Mutating an antibody Fv against an archaeal DUF59 domain-containing protein

The surface covered by the antibody was a patch of helices and neighbouring loops on an archaeal DUF59 domain-containing protein, where leucines, prolines and cysteines lay among histidines and charged residues. All structures and effects on binding described here were computed, and none was measured.

Target sequence: MSRKKRDYAARNLARILKERTDPHGYPMNDEGIVRRLTISDEGDVKMWLKPKMAHCPCCLHDMLLLKEEIGSQRGVSSVKFKIVDIPGSEEWDAALS

Starting Fv: VH: QVQLVESGPGLVQPSQSLSITCTVSGFSSTFHIDHWVRQSPGKGLEWLGVIYSKGFAFYNAAFISRLSITKDNSKSQVFFKMNSLQPNDTAVYYCDRAVNPYPLIEYWGQGTLVTVSA VL: DVLMTQSPLSLPVSLGDQASISCRSSQTPPSKNSENLFEWYLQKPGQSPKLLIYKLSNRYYGVPDRFSGSGSGTDFTLKISRVEAEDLGVYYCFQIFLSSVTFGGGTKLEIK

Predicted complex (target, then binder):
Amino acid sequence: MSRKKRDYAARNLARILKERTDPHGYPMNDEGIVRRLTISDEGDVKMWLKPKMAHCPCCLHDMLLLKEEIGSQRGVSSVKFKIVDIPGSEEWDAALS
Amino acid sequence: QVQLVESGPGLVQPSQSLSITCTVSGFSSTFHIDHWVRQSPGKGLEWLGVIYSKGFAFYNAAFISRLSITKDNSKSQVFFKMNSLQPNDTAVYYCDRAVNPYPLIEYWGQGTLVTVSA
Amino acid sequence: DVLMTQSPLSLPVSLGDQASISCRSSQTPPSKNSENLFEWYLQKPGQSPKLLIYKLSNRYYGVPDRFSGSGSGTDFTLKISRVEAEDLGVYYCFQIFLSSVTFGGGTKLEIK
């Protein structure tokens, strides 16, 4: 089974997350935001995210932008976000789906 | 081809509620972000709130106590309800749409004038 | 709250002039992502506003290349290199700045 898709996806995600901050200036690689990340051999990306503020249109909007940026990368077949550790996480999950 | 049309009551008495329906057509995307904005002669443009595809909404803090934005995707409609109207709520009310994260506001509705009698 | 201040309130021009419209945020965005949530609109008389510039400097479809947007930090500028009659109207800036979502007060571009 080829892992070339996963290898491309992992490299691209590392590059994106290393350089990116949230709207409040916190690094995306900070454990406070990206809580977990998985990539399948088929290039299916799943990210568990905790927004810095639960009632912040800029934070939700920035996650929409991140999802689009990751989804355009070589090796990425799909992107799914799971919002954790805030009130209203299910509503955030729906907005990001 | 794309269209957003606001339908509201025109005239509202003080202290009453305002309901506006935005009917949307011509869009092929299932992703959309819908904003409500009003325009008054003395205050220009004011952002009131936003609703995302699945019904999650954020509100301008000045309006959050009396404003509700909801939607029915099966009818392609967005609903705006604001309580306790006063004469300074007289404005043209717009529903606006984006179908991607950029631009933030891509399409503006025609607007509907709401006058609150003195 | 973050305030967006536009200047001038009124900008009288002759056709063919260069025009420059300023929008200033009362606070510095804490990140480039926040800075990029910035747009310009034109509202012609009797019409709804229409998008001109998004993401600071990107022209929307159909917007002539005589329009250019720029800015960083607290200061944002829309320039029109050669004003034409179709450019007359009121220009608004717009920003999503953390929890504050605000329009500028408008700049009316009009004939001298």

Binder residues carry the prefix HC (heavy chain) or LC (light chain), and residues without a prefix belong to the target. Numbering is sequential along each chain and follows no antibody scheme.

In the starting model, HC Y52, HC F56 and HC F58 of CDR-H2 gathered around L60, while CDR-H3 lay along the helix from H61 to E68. The light chain met C58, D62 and the loop at P23 and H24. This Fv was the first working design, the best so far, and each round was built on and compared with the working design of the moment.

Round 1. Relative to the working design, HC F58S with HC P101F made the predicted interaction much weaker. HC F58 had rested against H55, C56, P57 and L60. HC P101, in CDR-H3, had touched L64, L65 and E68, with a backbone hydrogen bond to H61. The mutant could not be placed reliably on the target. Serine removed an aromatic surface, and phenylalanine put bulk where a compact, rigid residue had been, so either could have been responsible. Neither was kept.

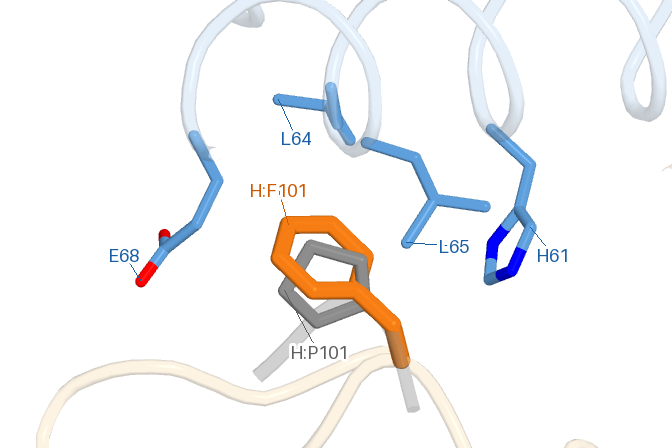
The HC P101F site, with the old side chain in gray, the new one in orange and target H61, L64, L65 and E68 in blue. Only one of the repeated predictions is pictured each time, with dashes for its possible hydrogen bonds; some don't hold up in repeat predictions, and the text doesn't count them.

Round 2. Comment on LC N33Y with LC L98G: the pair seemed not to matter for predicted binding. In CDR-L1, LC N33 had hydrogen-bonded to D62, whereas the tyrosine leaned on R20. In CDR-L3, LC L98 had covered P23, H24 and C58, whereas the glycine only grazed H24, C56, P57 and C58. HC Y52 also lost contact with A95. A gain at one site may have offset a loss at the other, or both may have been minor. The working design stood.

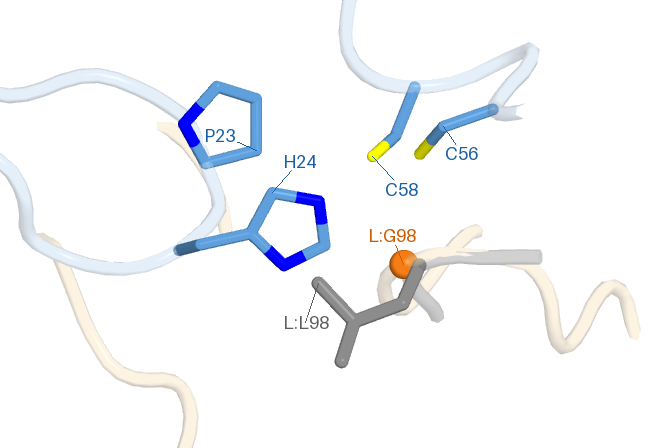
LC L98G beside target P23, H24, C56 and C58.

Round 3. Put simply, HC F56Y was predicted to make the binder stick less tightly. The phenylalanine had nestled among L60, E91, W92 and A95, and the tyrosine variant gave no dependable model of the complex. Since the only addition was a hydroxyl, this largely nonpolar site probably lacked the room or a hydrogen-bond partner for it. Phenylalanine stayed.

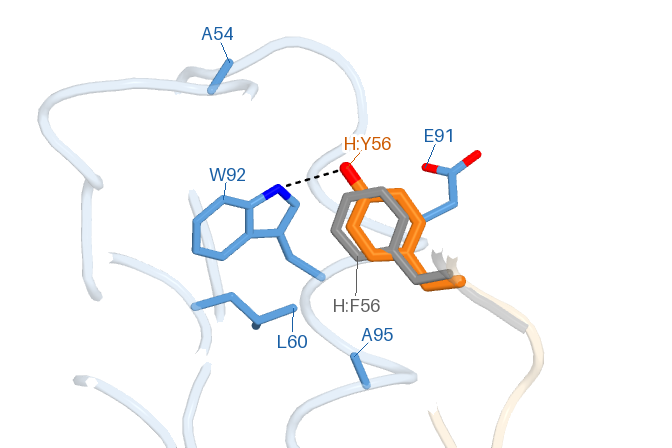
HC F56Y among target A54, L60, E91, W92 and A95.

Round 4. The binder bearing HC F58H fell far below the working design in predicted binding. Its position on the target was uncertain, so no new contacts could be assigned. Histidine kept a flat ring, but a smaller and more polar one, which suggested that the surface formed by H55, C56, P57 and L60 called for hydrophobicity as well as ring shape. The mutation was dropped.

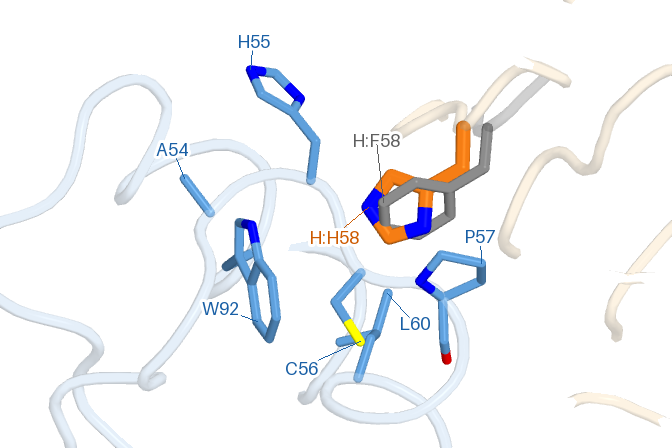
HC F58H with target H55, C56, P57, L60 and W92.

Round 5. Compared with the working design, LC I96M made the computed interaction stronger. In CDR-L3, the isoleucine had reached only C58, while methionine lay against P57, C58 and H61. Its longer, unbranched chain probably followed the start of this helix more closely. Nearby, LC P30 gained contact with G25 and LC L98 left P23. The hydrogen bonds from LC N33 to D62 and from LC S34 to the P23 backbone disappeared, apparently at an affordable cost. LC I96M entered the working design.

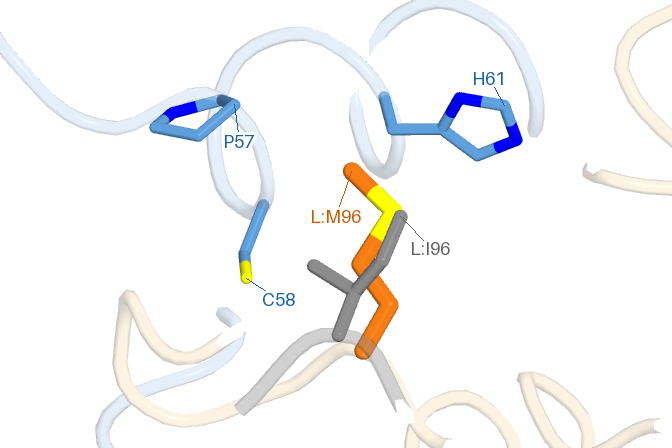
LC I96M next to target P57, C58 and H61.

Round 6. Comment on LC E35I with LC S99R: together they seemed to help modelled binding. LC E35, in CDR-L1, had made no lasting contact, and the isoleucine settled against R20. LC S99, in CDR-L3, had hydrogen-bonded to H24, and the arginine instead stretched along M53 and H55. CDR-L1 also engaged the target loop more closely: LC S31 touched T21, LC N33 formed a backbone-to-backbone hydrogen bond with T21, and LC S34 bonded to the D22 backbone. The credit could not be divided between the mutations, and both were carried forward.

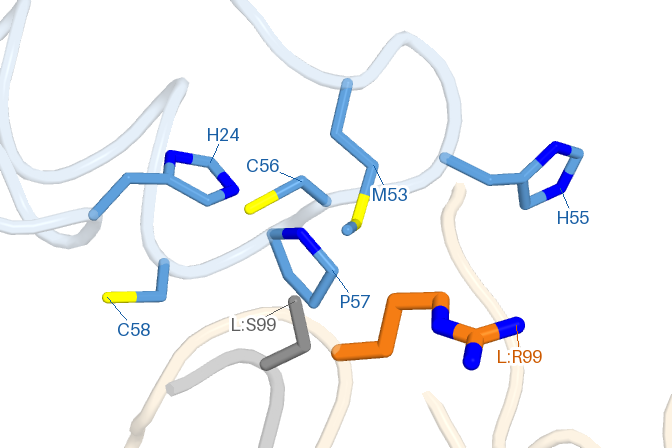
LC S99R near target H24, M53, H55 and C56.

Round 7. Put simply, LC I35N with LC R99S was expected to loosen the binder's hold. The asparagine found no stable partner in place of R20, and the restored serine gave up M53 and H55, merely brushing H24. LC N33 picked up R20 and bonded differently to the T21 backbone, and LC N36 reached L65, but LC S34 lost its bond to D22 and LC M96 left C58. Lost packing at either mutated site could have explained the decline. Both mutations were discarded.

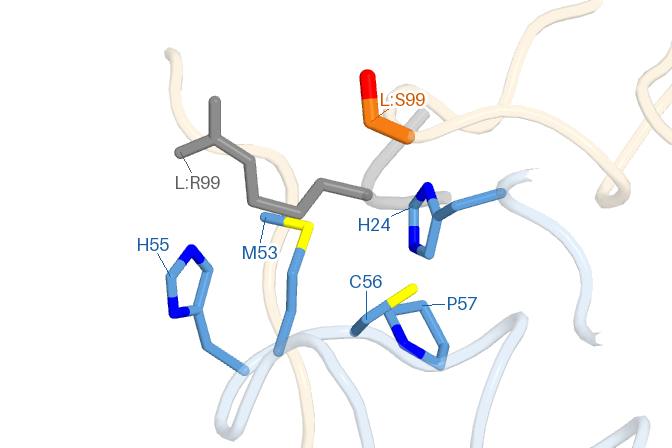
LC R99S with target H24, M53, H55, C56 and P57.

Round 8. The binder bearing LC R99E underperformed the working design in the predictions. Glutamate still touched M53 but no longer H55, and the contacts that CDR-L1 had gained with T21 and D22 in round 6 vanished. Because LC I35 was unchanged, the residue at LC position 99 evidently mattered in itself, though the shorter reach and the reversed charge could not be told apart. Arginine was retained.

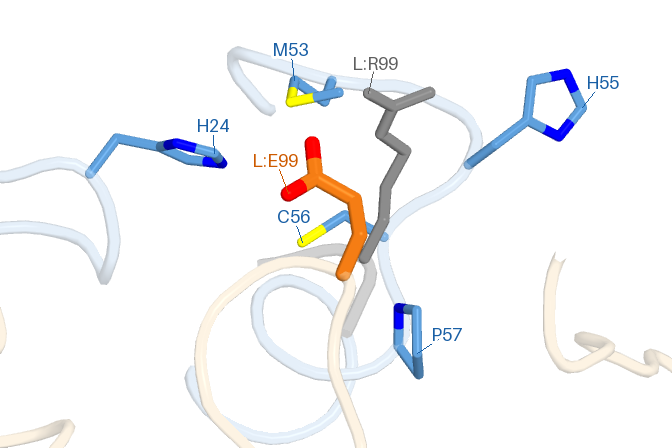
LC R99E alongside target H24, M53 and H55.

Round 9. Relative to the working design, LC R99Y made the modelled interaction weaker. The ring lay on H24 and M53 but missed H55, and the same CDR-L1 contacts with T21 and D22 were lost. A large neutral residue had thus fared like an acidic one, so negative charge alone was an unlikely explanation for round 8. Arginine's long, flexible reach to H55 may have helped seat the light chain. The working design was unchanged.

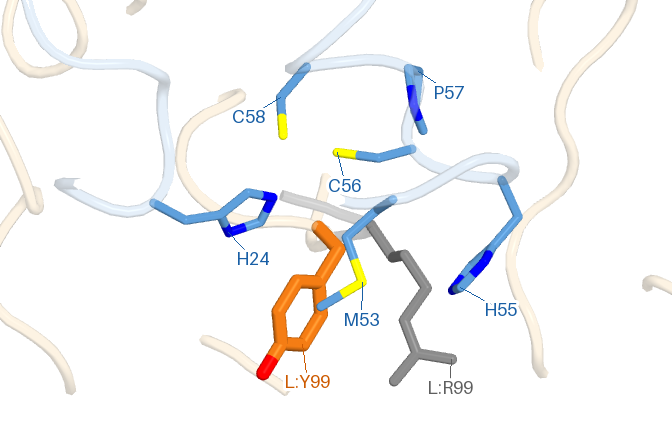
LC R99Y near target H24, M53, H55 and C58.

Round 10. Comment on HC Y52V: it seemed to hurt predicted binding badly. The tyrosine had spanned L60, L64 and A95, while valine kept L60 and A95 but fell short of L64. The losses spread, as HC F58 parted from W92, which it had come to touch, HC P101 left L64, and LC N33 lost its backbone bond with T21. A small hydrophobic residue apparently could not replace a ring that bridged the two helices. Tyrosine stayed.

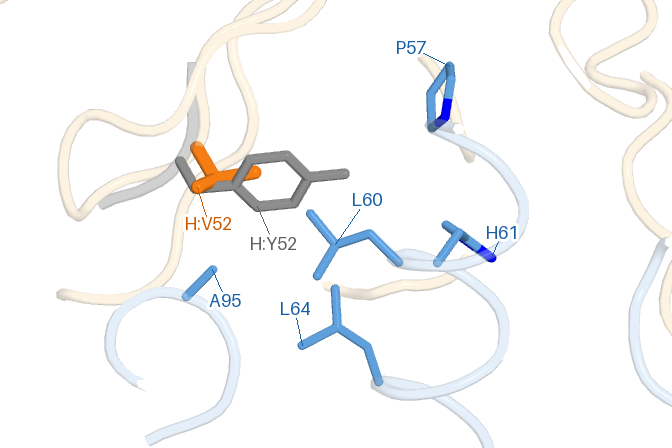
HC Y52V among target P57, L60, H61, L64 and A95.

Round 11. Put simply, HC I33E with LC R99Y was computed to make the binder stick far less tightly. HC I33, in CDR-H1, had only skimmed H61 and L64, and the glutamate hydrogen-bonded to H61. The tyrosine touched H24 in place of M53 and H55. New contacts included HC W47 on P57 and a salt bridge from LC K55 to E68, but HC Y52 lost L64 and A95, and HC K54 lost its hydrogen bond to S97. LC R99Y alone had cost less, so the glutamate probably added harm, perhaps by bringing charge beside the leucines and displacing CDR-H2. Neither mutation was kept.

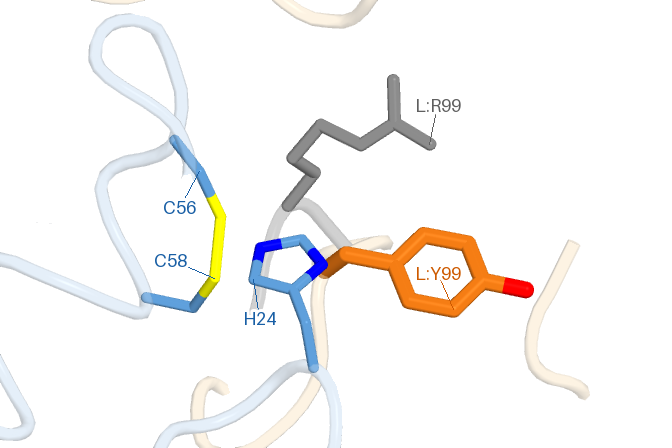
LC R99Y with target H24, C56 and C58, the old binder superimposed on the new pose.

Round 12. The binder bearing HC F31L and HC F58S trailed the working design by a wide margin in predicted binding. HC F31, in CDR-H1, had rested on L64, and HC F58 had covered H55, C56, P57, L60 and W92. No trustworthy arrangement emerged for the mutant. Every variant lacking HC F58 had now fared very poorly, which made the serine the likelier cause and left the effect of HC F31L unknown. Both were set aside.

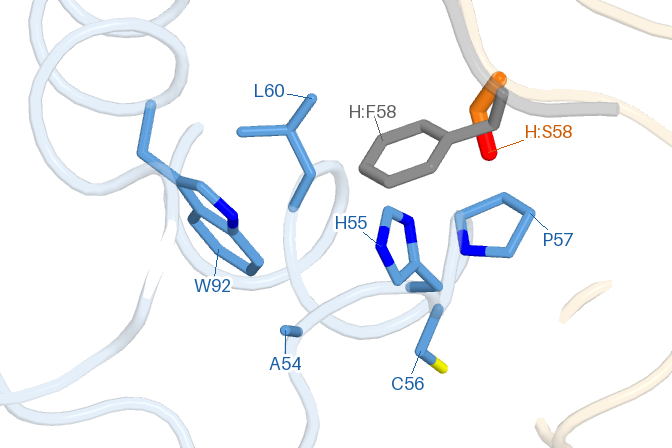
HC F58S beside target H55, C56, P57, L60 and W92.

Round 13. Against the working design, LC N33W made the predicted interaction stronger. The asparagine had contributed only a backbone hydrogen bond with T21. Tryptophan kept a backbone bond to T21, spread across D22, P23, C58 and D62, and hydrogen-bonded to D62. LC F97 gained P23, while LC S31, LC S34 and LC L37 lost their respective contacts with T21, D22 and C58. The indole probably suited this spot because its broad face could bridge loop and helix while its NH served the aspartate. LC N33W joined the working design.

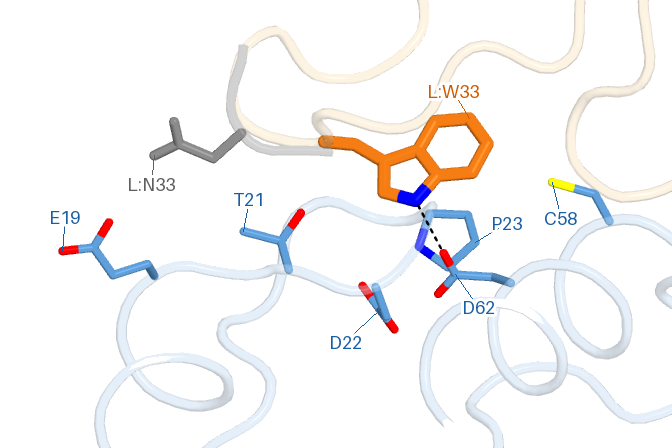
LC N33W among target T21, D22, P23, C58 and D62.

Round 14. Comment on LC L98E: it seemed to hurt computed binding severely. The leucine had lain against P23, H24 and C56, with its backbone hydrogen-bonded to that of C58. Glutamate engaged only H24, albeit with a hydrogen bond. LC W33 gained R20 but lost its bond to T21, HC F58 left W92, and HC P101 left L64. Glycine had been tolerated here in round 2, although in an earlier design and with a second mutation, so partly burying a charge may have cost more than removing the leucine. The mutation was rejected.

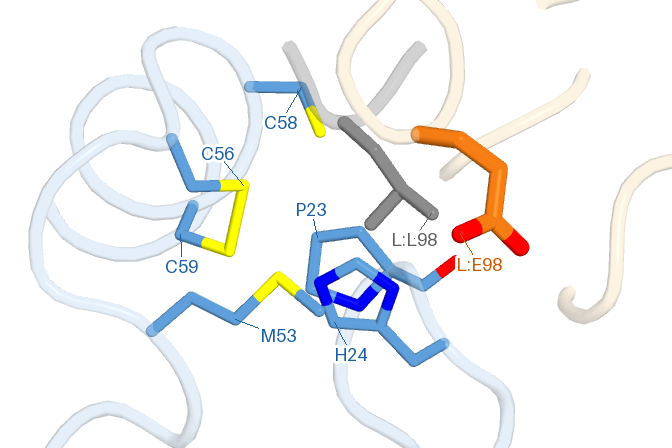
LC L98E with target P23, H24, C56 and C58.

Round 15. Put simply, LC I35V was predicted to leave the binder sticking about as before. The isoleucine had touched R20, the valine touched L65 instead, and LC L37 regained C58. The contact with R20 therefore appeared dispensable, at least with a similar branched, nonpolar residue in place. The working design kept isoleucine.

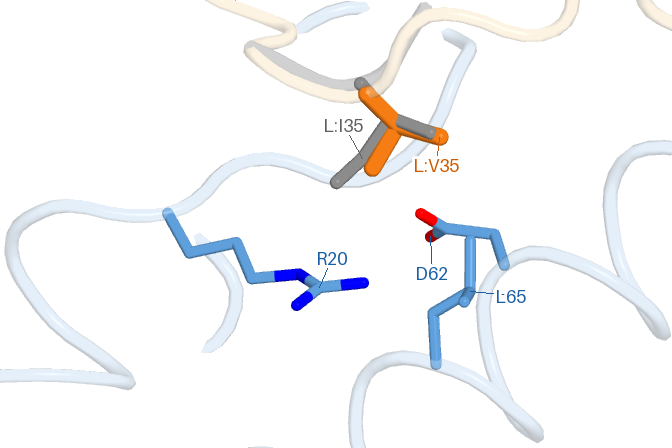
LC I35V near target R20, D62 and L65.

The best design overall was the one from round 13, carrying LC N33W, LC E35I, LC I96M and LC S99R with an unchanged heavy chain. Its predicted binding was far better than that of the starting Fv, and its interface was modelled with confidence.

Final Fv: VH: QVQLVESGPGLVQPSQSLSITCTVSGFSSTFHIDHWVRQSPGKGLEWLGVIYSKGFAFYNAAFISRLSITKDNSKSQVFFKMNSLQPNDTAVYYCDRAVNPYPLIEYWGQGTLVTVSA VL: DVLMTQSPLSLPVSLGDQASISCRSSQTPPSKWSINLFEWYLQKPGQSPKLLIYKLSNRYYGVPDRFSGSGSGTDFTLKISRVEAEDLGVYYCFQMFLRSVTFGGGTKLEIK

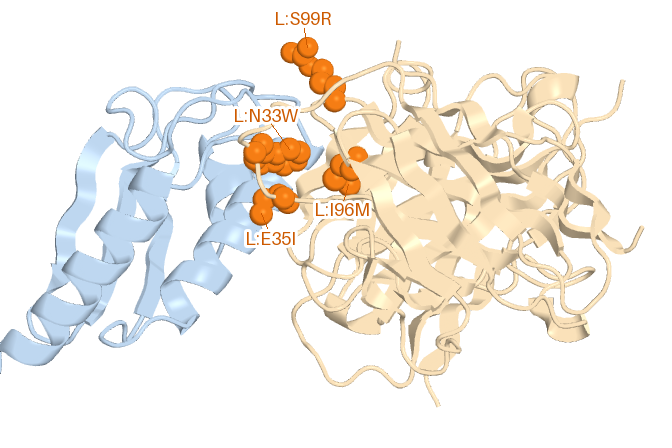
The whole final complex, with the target in pale blue, the binder in pale orange and the side chains that differ from the start as orange spheres.

On the heavy chain, the predictions favored aromatic residues around L60: HC Y52 reaching L64 and A95, HC F56 against E91, W92 and A95, and HC F58 over H55 to P57. They argued against shrinking HC Y52 or making either phenylalanine more polar, even by a hydroxyl. HC F31 and HC P101 also sat on L64, but neither was tested alone.

On the light chain, they favored side chains with reach: LC M96 against C58 and H61, LC W33 between P23 and D62, and LC R99 along M53 and H55, where it also hydrogen-bonded to the H55 backbone in the final model. LC L98 fitted beside P23 and H24, and isoleucine or valine served about equally at LC position 35. Glutamate was disfavored at LC positions 98 and 99, and probably at HC position 33, as was tyrosine at LC position 99. In these models, new hydrogen bonds or a salt bridge did not make up for disturbed hydrophobic packing on the target's helices.